The target was a bacterial GIY-YIG nuclease family protein.

Target sequence: MDQNMLNIGGRHFYGPYSFDEWAPPAEGGIYAILTGTGLMLNSEELLYLGISRNFADGRIGRFHYAYRSWLANSEPRGNLYIAIYPMPYASELQLALEEEKLVKLINPLCNQLHSPVMRSLFR

Starting binder sequence: SRRRRQIERIVREAVERSEDPKLRERLRAAGDAALLYLEDPEAGREAFQEAMMLVNALLADMPDVVEDNLEELAEVLAQ

The two are predicted to dock like this:
Amino acid sequence: MDQNMLNIGGRHFYGPYSFDEWAPPAEGGIYAILTGTGLMLNSEELLYLGISRNFADGRIGRFHYAYRSWLANSEPRGNLYIAIYPMPYASELQLALEEEKLVKLINPLCNQLHSPVMRSLFR
Amino acid sequence: SRRRRQIERIVREAVERSEDPKLRERLRAAGDAALLYLEDPEAGREAFQEAMMLVNALLADMPDVVEDNLEELAEVLAQ
Repeated sequence: MDQNMLNIGGRHFYGPYSFDEWAPPAEGGIYAILTGTGLMLNSEELLYLGISRNFADGRIGRFHYAYRSWLANSEPRGNLYIAIYPMPYASELQLALEEEKLVKLINPLCNQLHSPVMRSLFR
Repeated sequence: SRRRRQIERIVREAVERSEDPKLRERLRAAGDAALLYLEDPEAGREAFQEAMMLVNALLADMPDVVEDNLEELAEVLAQ
């Protein structure tokens, strides 16, 4: 397990990993899309928060409904990273509640740019 | 129903804006999946997600011509 960690919303996320090169584990949890590589984040570097029932299911990638907004807000363009907070025993309801908590607390730009319904439908 | 008609209109509009035959085909499939979701949300959610991923795969390599139609489609499903 990679030992790099980020503090996001009071939680220790693993990462950041290069979005194009990372090896997703086969487990669920919260993920964060970032444009910066630093171990300290501000709101300008954290683009999006979401949840996944399985990081390895192929739903977090260039086919994601928000990918174009992540790319458009990356600096330089294409400079994308992902960090994860695995919650392997969490129910879908628990994941959704944790996601909503963090999105309300941090309100990342790319969560603001899309309908909350899109986020819900693509969990 | 009203939501069925809304979905059909949104998809027709999106298809009319699209020049790529593959995108047009995938938009129609996403509309069919959205209609399934209306009838049976539990069965239709995965079908809609998969259909939308196929749409998004094409959109990744072309100008954004239908994003507002896709957002509106999602809003109809949430009603």

All structures and binding outcomes described here were predicted by computation, and none was measured experimentally.

## Mutant 1: position 74

The substitution p.Ala74Glu in the binder's helix 4 was computed to be unfavorable relative to the starting design, the initial reference. Ala74 had rested against the target's Met118, and the mutant could not be docked with confidence. A larger, charged side chain probably suited that nonpolar neighbor poorly.

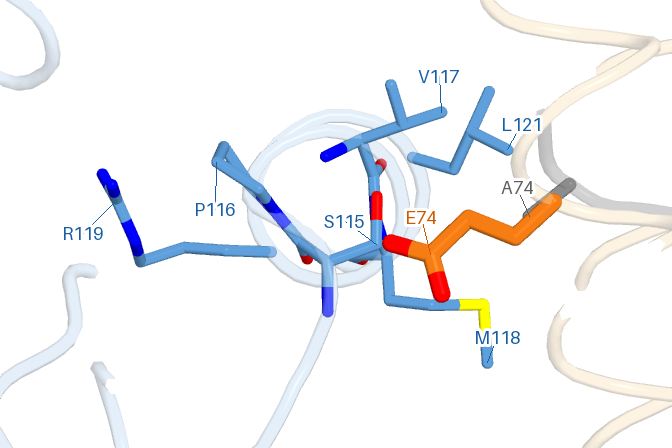
Close-up of p.Ala74Glu overlaid on the reference pose near target Val117, Met118 and Leu121, with the old side chain gray, the new one orange and target residues blue. Here and below, any dashes link polar atoms that lie close in one sampled model; the text follows the consensus of the predictions, so the two can differ.

## Mutant 2: positions 71 and 78

With p.Glu71Met and p.Ala78Met, the design ranked lower. In helix 4, Glu71 had hydrogen-bonded to the target's His114 and Ser115 backbone, while Ala78 lay against target Val117. No reliable pose emerged. Methionine cannot reproduce glutamate's hydrogen bonds, though added bulk at 78 may also have mattered.

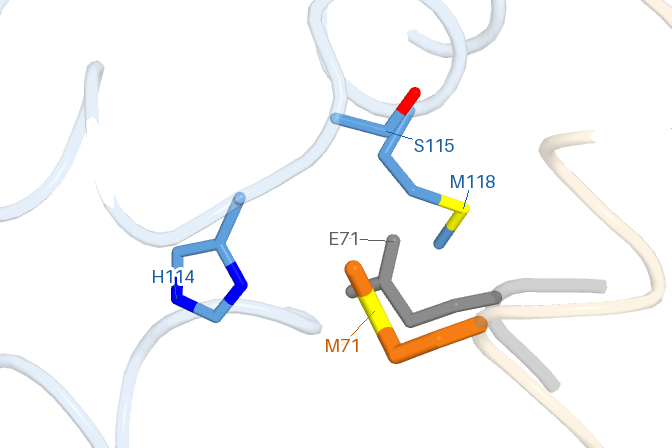
The p.Glu71Met substitution with target His114, Ser115 and Met118.

## Mutant 3: position 44

Introducing p.Gly44Asn into helix 3 gave what was expected to be a weaker binder. Gly44 had no persistent contact with the target, yet the mutant's placement became uncertain. The contacts offered no explanation.

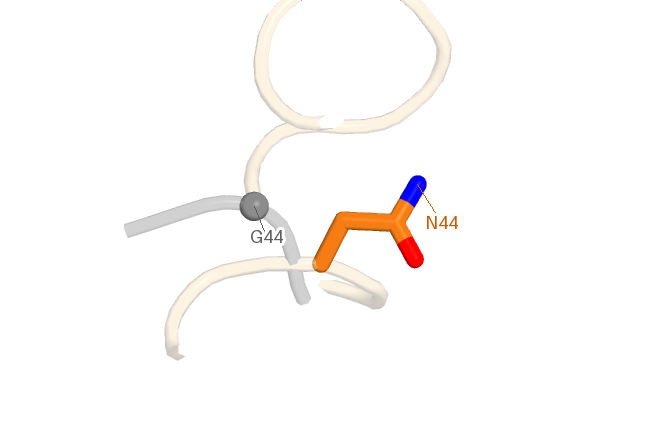
The p.Gly44Asn substitution overlaid on the reference pose, with no target residue near enough to draw.

## Mutant 4: positions 56 and 59

The modelled interface deteriorated with p.Asn56Pro and p.Leu59Arg, both in helix 3. Asn56 had leaned on the target's Phe63 and hydrogen-bonded to its backbone, and the backbone of Leu59 had bonded to target Arg68. The mutant had no dependable pose. Proline could have distorted the helix, or the new arginine could have repelled Arg68.

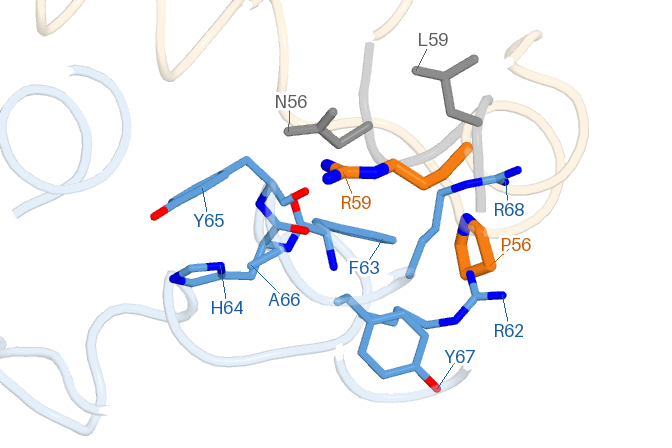
The p.Asn56Pro and p.Leu59Arg substitutions overlaid on the reference pose beside target Arg62 through Arg68.

## Mutant 5: positions 48 and 53

Combining p.Phe48Tyr with p.Met53Tyr was computed to be unfavorable. On helix 3, Phe48 had contacted the target's Leu121, and Met53 the target's Arg59 and Phe63. The binding mode was now unresolved, perhaps because of a hydroxyl in a greasy contact or a rigid ring replacing flexible methionine.

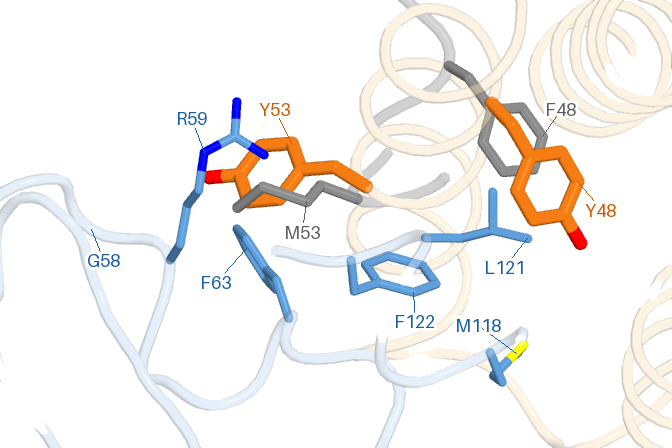
The p.Phe48Tyr and p.Met53Tyr substitutions with target Arg59, Phe63, Leu121 and Phe122.

## Mutant 6: position 75

After p.Glu75Met, the ranking was essentially unchanged, and the reference was kept. Glu75 in helix 4 had hydrogen-bonded to the target's Ser115, whereas methionine only grazed Ser115 and Val117. Binder Gln49 and Leu59 gained packing against target Phe122 and Arg68, respectively, which may have offset the lost bond.

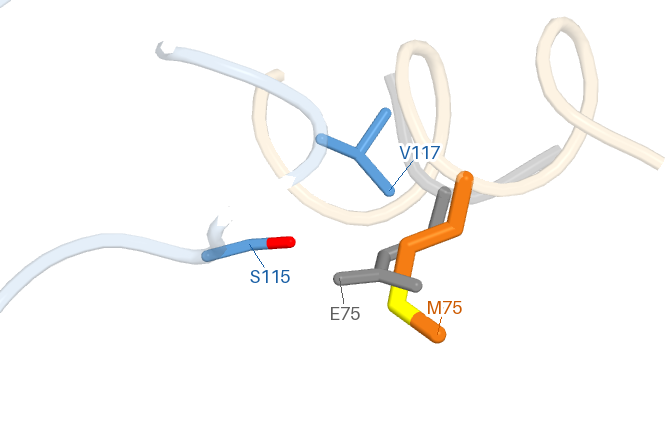
The p.Glu75Met substitution with target Ser115 and Val117.

## Mutant 7: position 71

The p.Glu71Arg mutant ranked lower. Its position on the target was uncertain, where Glu71 had bonded to target His114 and the Ser115 backbone. Like methionine, arginine has no good side-chain hydrogen-bond acceptor, which suggested that this site preferred one.

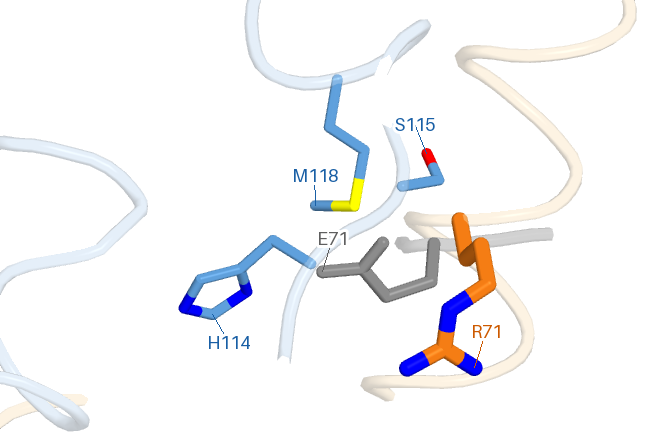
The p.Glu71Arg substitution with target His114, Ser115 and Met118.

## Mutant 8: positions 60 and 74

A weaker binder was expected from p.Ala60Arg together with p.Ala74Tyr. Ala60, on helix 3, had brushed the target's Arg62 and Arg68, and Ala74 had sat against target Met118. No convincing complex formed in the model. Charge repulsion at 60 and crowding at 74 were both plausible causes.

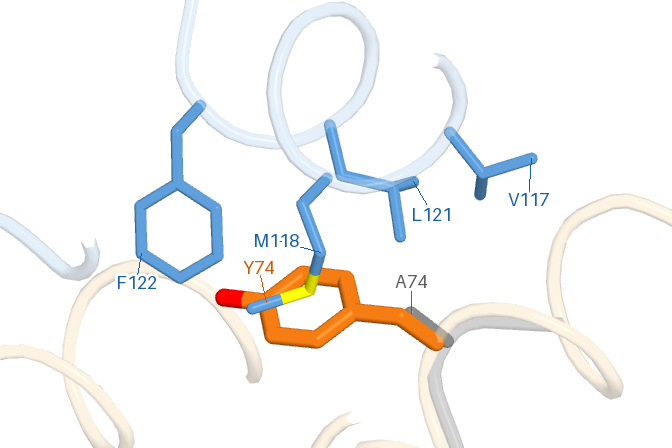
The p.Ala74Tyr substitution overlaid on the reference pose near target Val117, Met118, Leu121 and Phe122.

## Mutant 9: positions 49 and 52

When p.Gln49Glu was paired with p.Met52Phe, the modelled interface deteriorated. In helix 3, Gln49 had hydrogen-bonded to the target's Arg59 and Leu121 backbone, and Met52 had packed against target Phe122. The mutant could not be placed reliably. Glutamate cannot donate a hydrogen bond as glutamine does, and phenylalanine may have fitted less well than methionine.

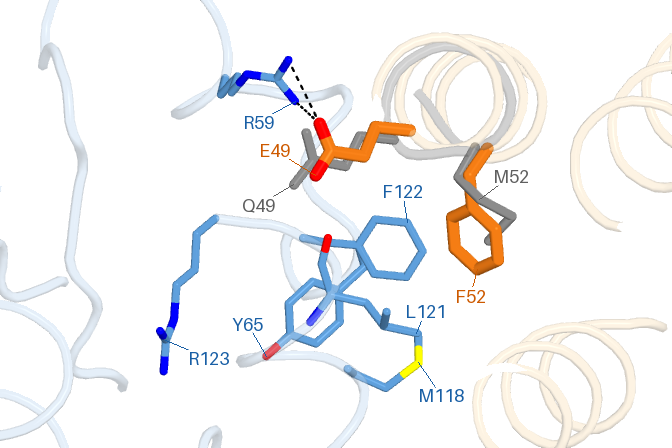
The p.Gln49Glu and p.Met52Phe substitutions with target Arg59, Leu121 and Phe122.

## Mutant 10: positions 46 and 56

The design carrying p.Glu46Asp and p.Asn56Trp ranked far higher and became the reference. Position 46, on helix 3, made no lasting target contact before or after. Asn56 had reached only the target's Phe63, but tryptophan spanned Phe63, His64, Tyr65, Met118 and Phe122, bridging a target loop and helix. Burial of this largely nonpolar patch was the likely benefit, although the substitutions were not tested separately.

Binder Gln49, Ala57 and Ala60 also gained contacts with target Phe122, Arg62 and Tyr67, respectively. Binder Arg45 lost its hydrogen bond to the target's Ser120 backbone, and Ala74 no longer packed against Met118.

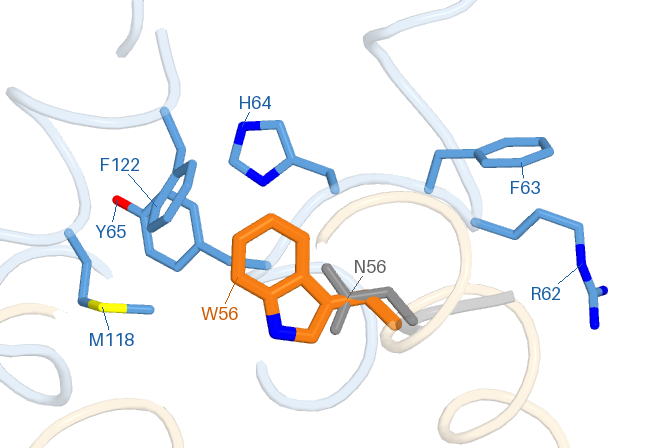
The p.Asn56Trp substitution with target Phe63, His64, Tyr65, Met118 and Phe122.

## Mutant 11: positions 53 and 74

Against the new reference, p.Met53Asp with p.Ala74Gln was computed to be strongly unfavorable. Met53 had covered the target's Arg59 and Phe63, while Ala74 lightly touched target Val117, Met118, Leu121 and Phe122. No trustworthy pose remained. Both changes brought polar groups to largely hydrophobic surfaces, and either could have been responsible.

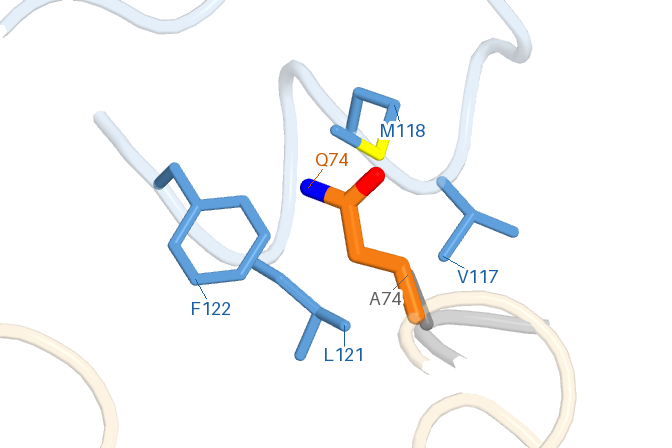
The p.Ala74Gln substitution overlaid on the reference pose near target Val117, Met118, Leu121 and Phe122.

## Mutant 12: positions 61 and 74

With p.Asp61Lys and p.Ala74Glu, the design was expected to be a much weaker binder. Asp61 in helix 3 had formed a salt bridge with the target's Arg62, and Ala74 had faced the target's hydrophobic helix. The docking was now uncertain. Lysine would turn attraction into repulsion, while glutamate at 74 had already been unfavorable alone.

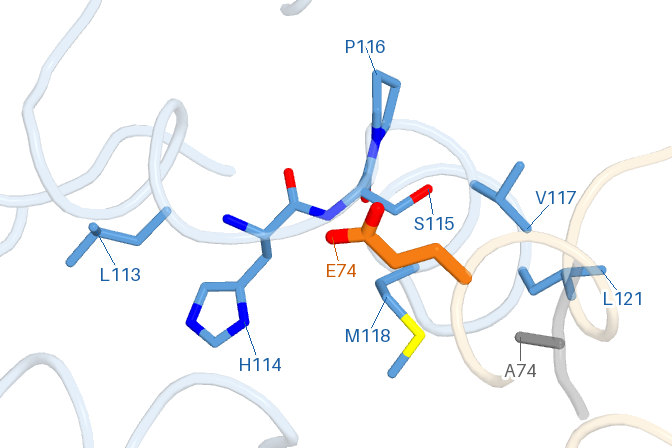
The p.Ala74Glu substitution overlaid on the reference pose near target Val117, Met118 and Leu121.

## Mutant 13: position 44

Tried on the Trp56 background, p.Gly44Asn ranked higher and was carried into the reference. Neither glycine nor asparagine held a target contact, although binder Ala57 gained a backbone-to-backbone hydrogen bond with target Arg62. The effect was presumably indirect and depended on context, since the same substitution had ranked lower in the starting design.

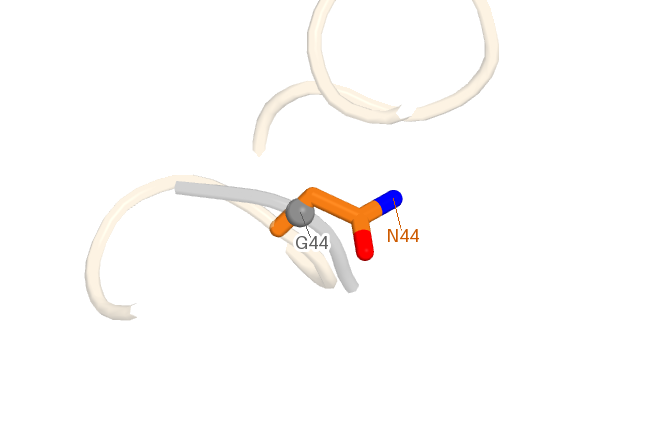
The p.Gly44Asn substitution, with no target residue close enough to be shown.

## Mutant 14: position 56

The modelled interface deteriorated sharply with p.Trp56Thr. Tryptophan had stretched from the target's Phe63 to its Phe122, and without it no credible pose was found. Threonine was probably too small to cover that patch.

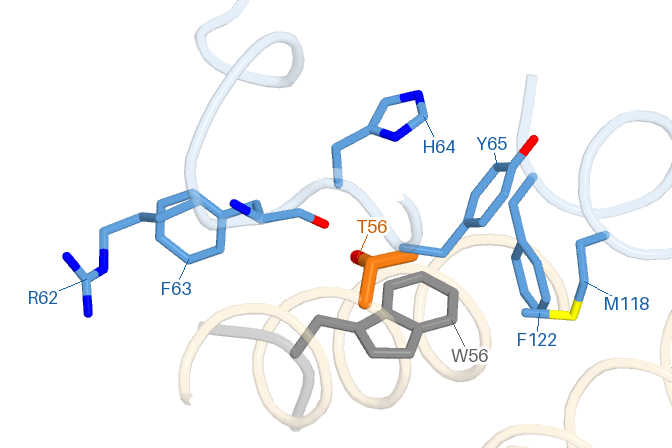
The p.Trp56Thr substitution overlaid on the reference pose near target Phe63, Tyr65, Met118 and Phe122.

## Mutant 15: position 62

In the binder loop following helix 3, p.Met62Asp was computed to be unfavorable. The backbone hydrogen bond to the target's Arg68 survived, but the added negative charge made no salt bridge. Binder Glu71 lost its bond to target His114, possibly through a shift of helix 4.

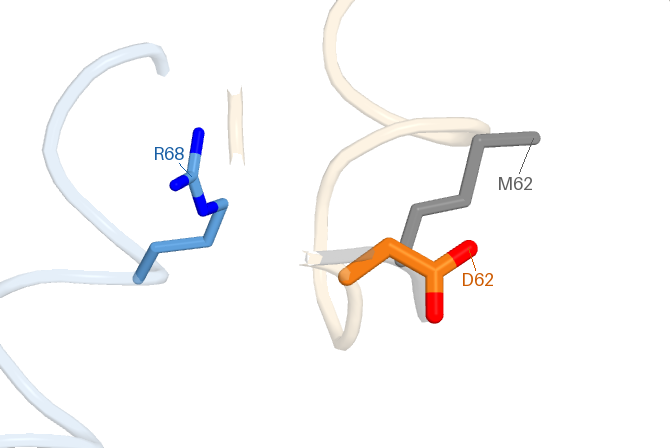
The p.Met62Asp substitution with target Arg68.

## Mutant 16: positions 36 and 56

The pair p.Leu36Glu and p.Trp56Phe ranked about level with the reference and was not adopted. Position 36, on helix 2, stayed out of steady contact with the target. Phenylalanine at 56 reached the same target residues as tryptophan, suggesting that a large aromatic ring mattered more than the indole itself.

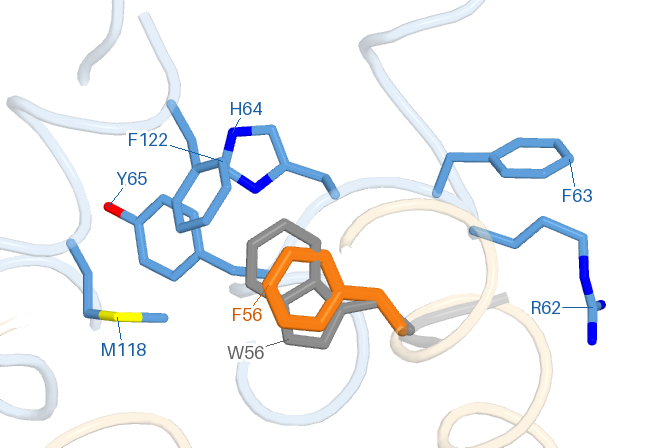
The p.Trp56Phe substitution with target Phe63, His64, Tyr65, Met118 and Phe122.

## Mutant 17: positions 54 and 67

Together, p.Leu54Met and p.Glu67Tyr gave an expected weaker binder. Position 54, on helix 3, lost its faint contact with the target's Phe63. In helix 4, Glu67 had only skimmed target Arg68, whereas tyrosine hydrogen-bonded to the target's Tyr65 backbone and His114 and packed against His114 and Met118. Binder Arg45, Ala74 and Leu77 also gained contacts.

However, binder Glu71 lost its bond to His114, and Gln49 its packing against target Phe122. The new contacts may have displaced more useful ones.

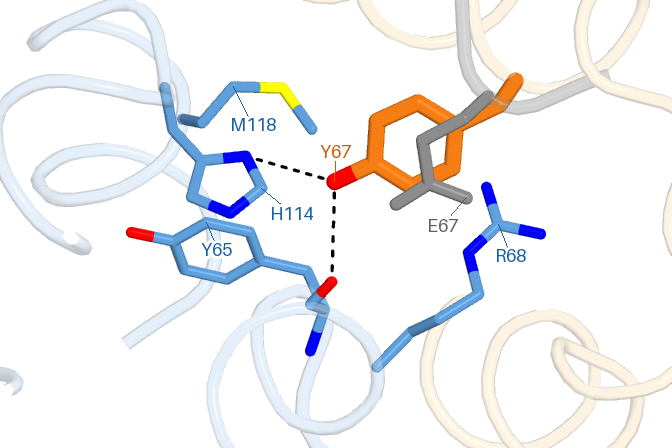
The p.Glu67Tyr substitution with target Tyr65, Arg68, His114 and Met118.

## Mutant 18: position 56

With p.Trp56Gly, the design ranked far lower. The side chain that had bridged the target's loop and helix was gone, and the pose was no longer well defined. As with threonine, lost packing was the likely cause, perhaps compounded by glycine's poor helix propensity.

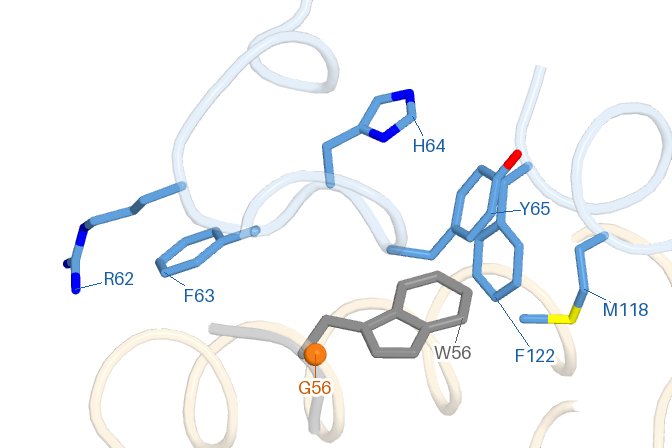
The p.Trp56Gly substitution overlaid on the reference pose near target Phe63, Tyr65, Met118 and Phe122.

## Mutant 19: position 49

The p.Gln49Gly substitution was computed to be unfavorable. Gln49 had hydrogen-bonded to the target's Arg59 and Leu121 backbone and packed against Phe122, and glycine kept none of this. Binder Ala57 also lost its backbone-to-backbone bond with target Arg62. Glutamine appeared to help tie the two target segments to helix 3.

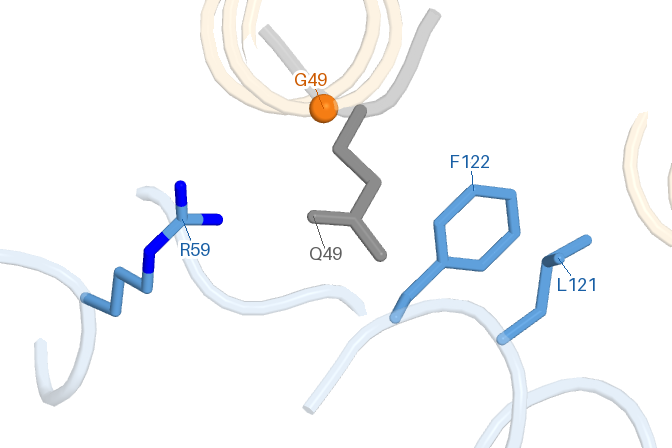
The p.Gln49Gly substitution with target Arg59, Leu121 and Phe122.

## What the predictions favored

The best design was mutant 13, carrying p.Gly44Asn, p.Glu46Asp and p.Asn56Trp. It ranked far higher than the starting design, and its interface was predicted with confidence.

Final binder sequence: SRRRRQIERIVREAVERSEDPKLRERLRAAGDAALLYLEDPEANRDAFQEAMMLVWALLADMPDVVEDNLEELAEVLAQ

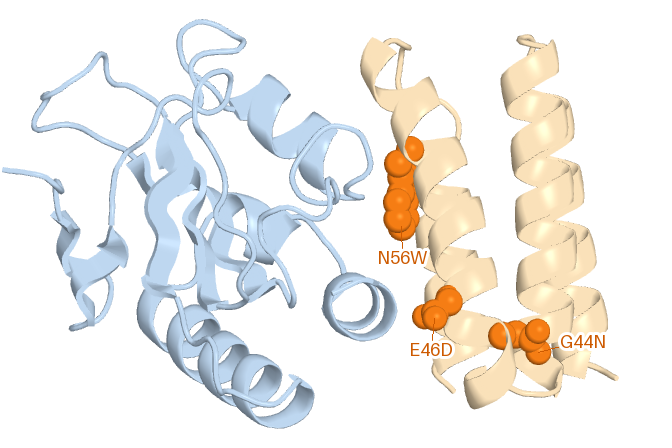
The whole final complex, with the target pale blue, the binder pale orange and side chains differing from the start as orange spheres.

Above all, the predictions favored a large aromatic residue at binder position 56, tryptophan or apparently phenylalanine, covering the target's Phe63, His64, Tyr65, Met118 and Phe122. Around it, the binder's nonpolar Tyr37, Phe48, Met52, Met53 and Ala78 met the target's Leu121, Phe122, Phe63 and Val117. Polar support came from binder Gln49 at target Arg59 and Leu121, Asp61 at Arg62, and Glu71 at His114. The binder backbone at 57, 59 and 62 bonded to target Arg62 and Arg68, while the Glu75 hydrogen bond seemed dispensable.

The models argued against small residues at 56, glycine at 49, arginine at 71, aspartate at 62 and glutamate at 74, where no mutant with a side chain larger than alanine ranked as high as its reference. Positive charges facing the target's arginines and a charge at 53 also looked unfavorable, though they appeared only in paired substitutions. Asparagine at 44 was favored only once Asp46 and Trp56 were in place.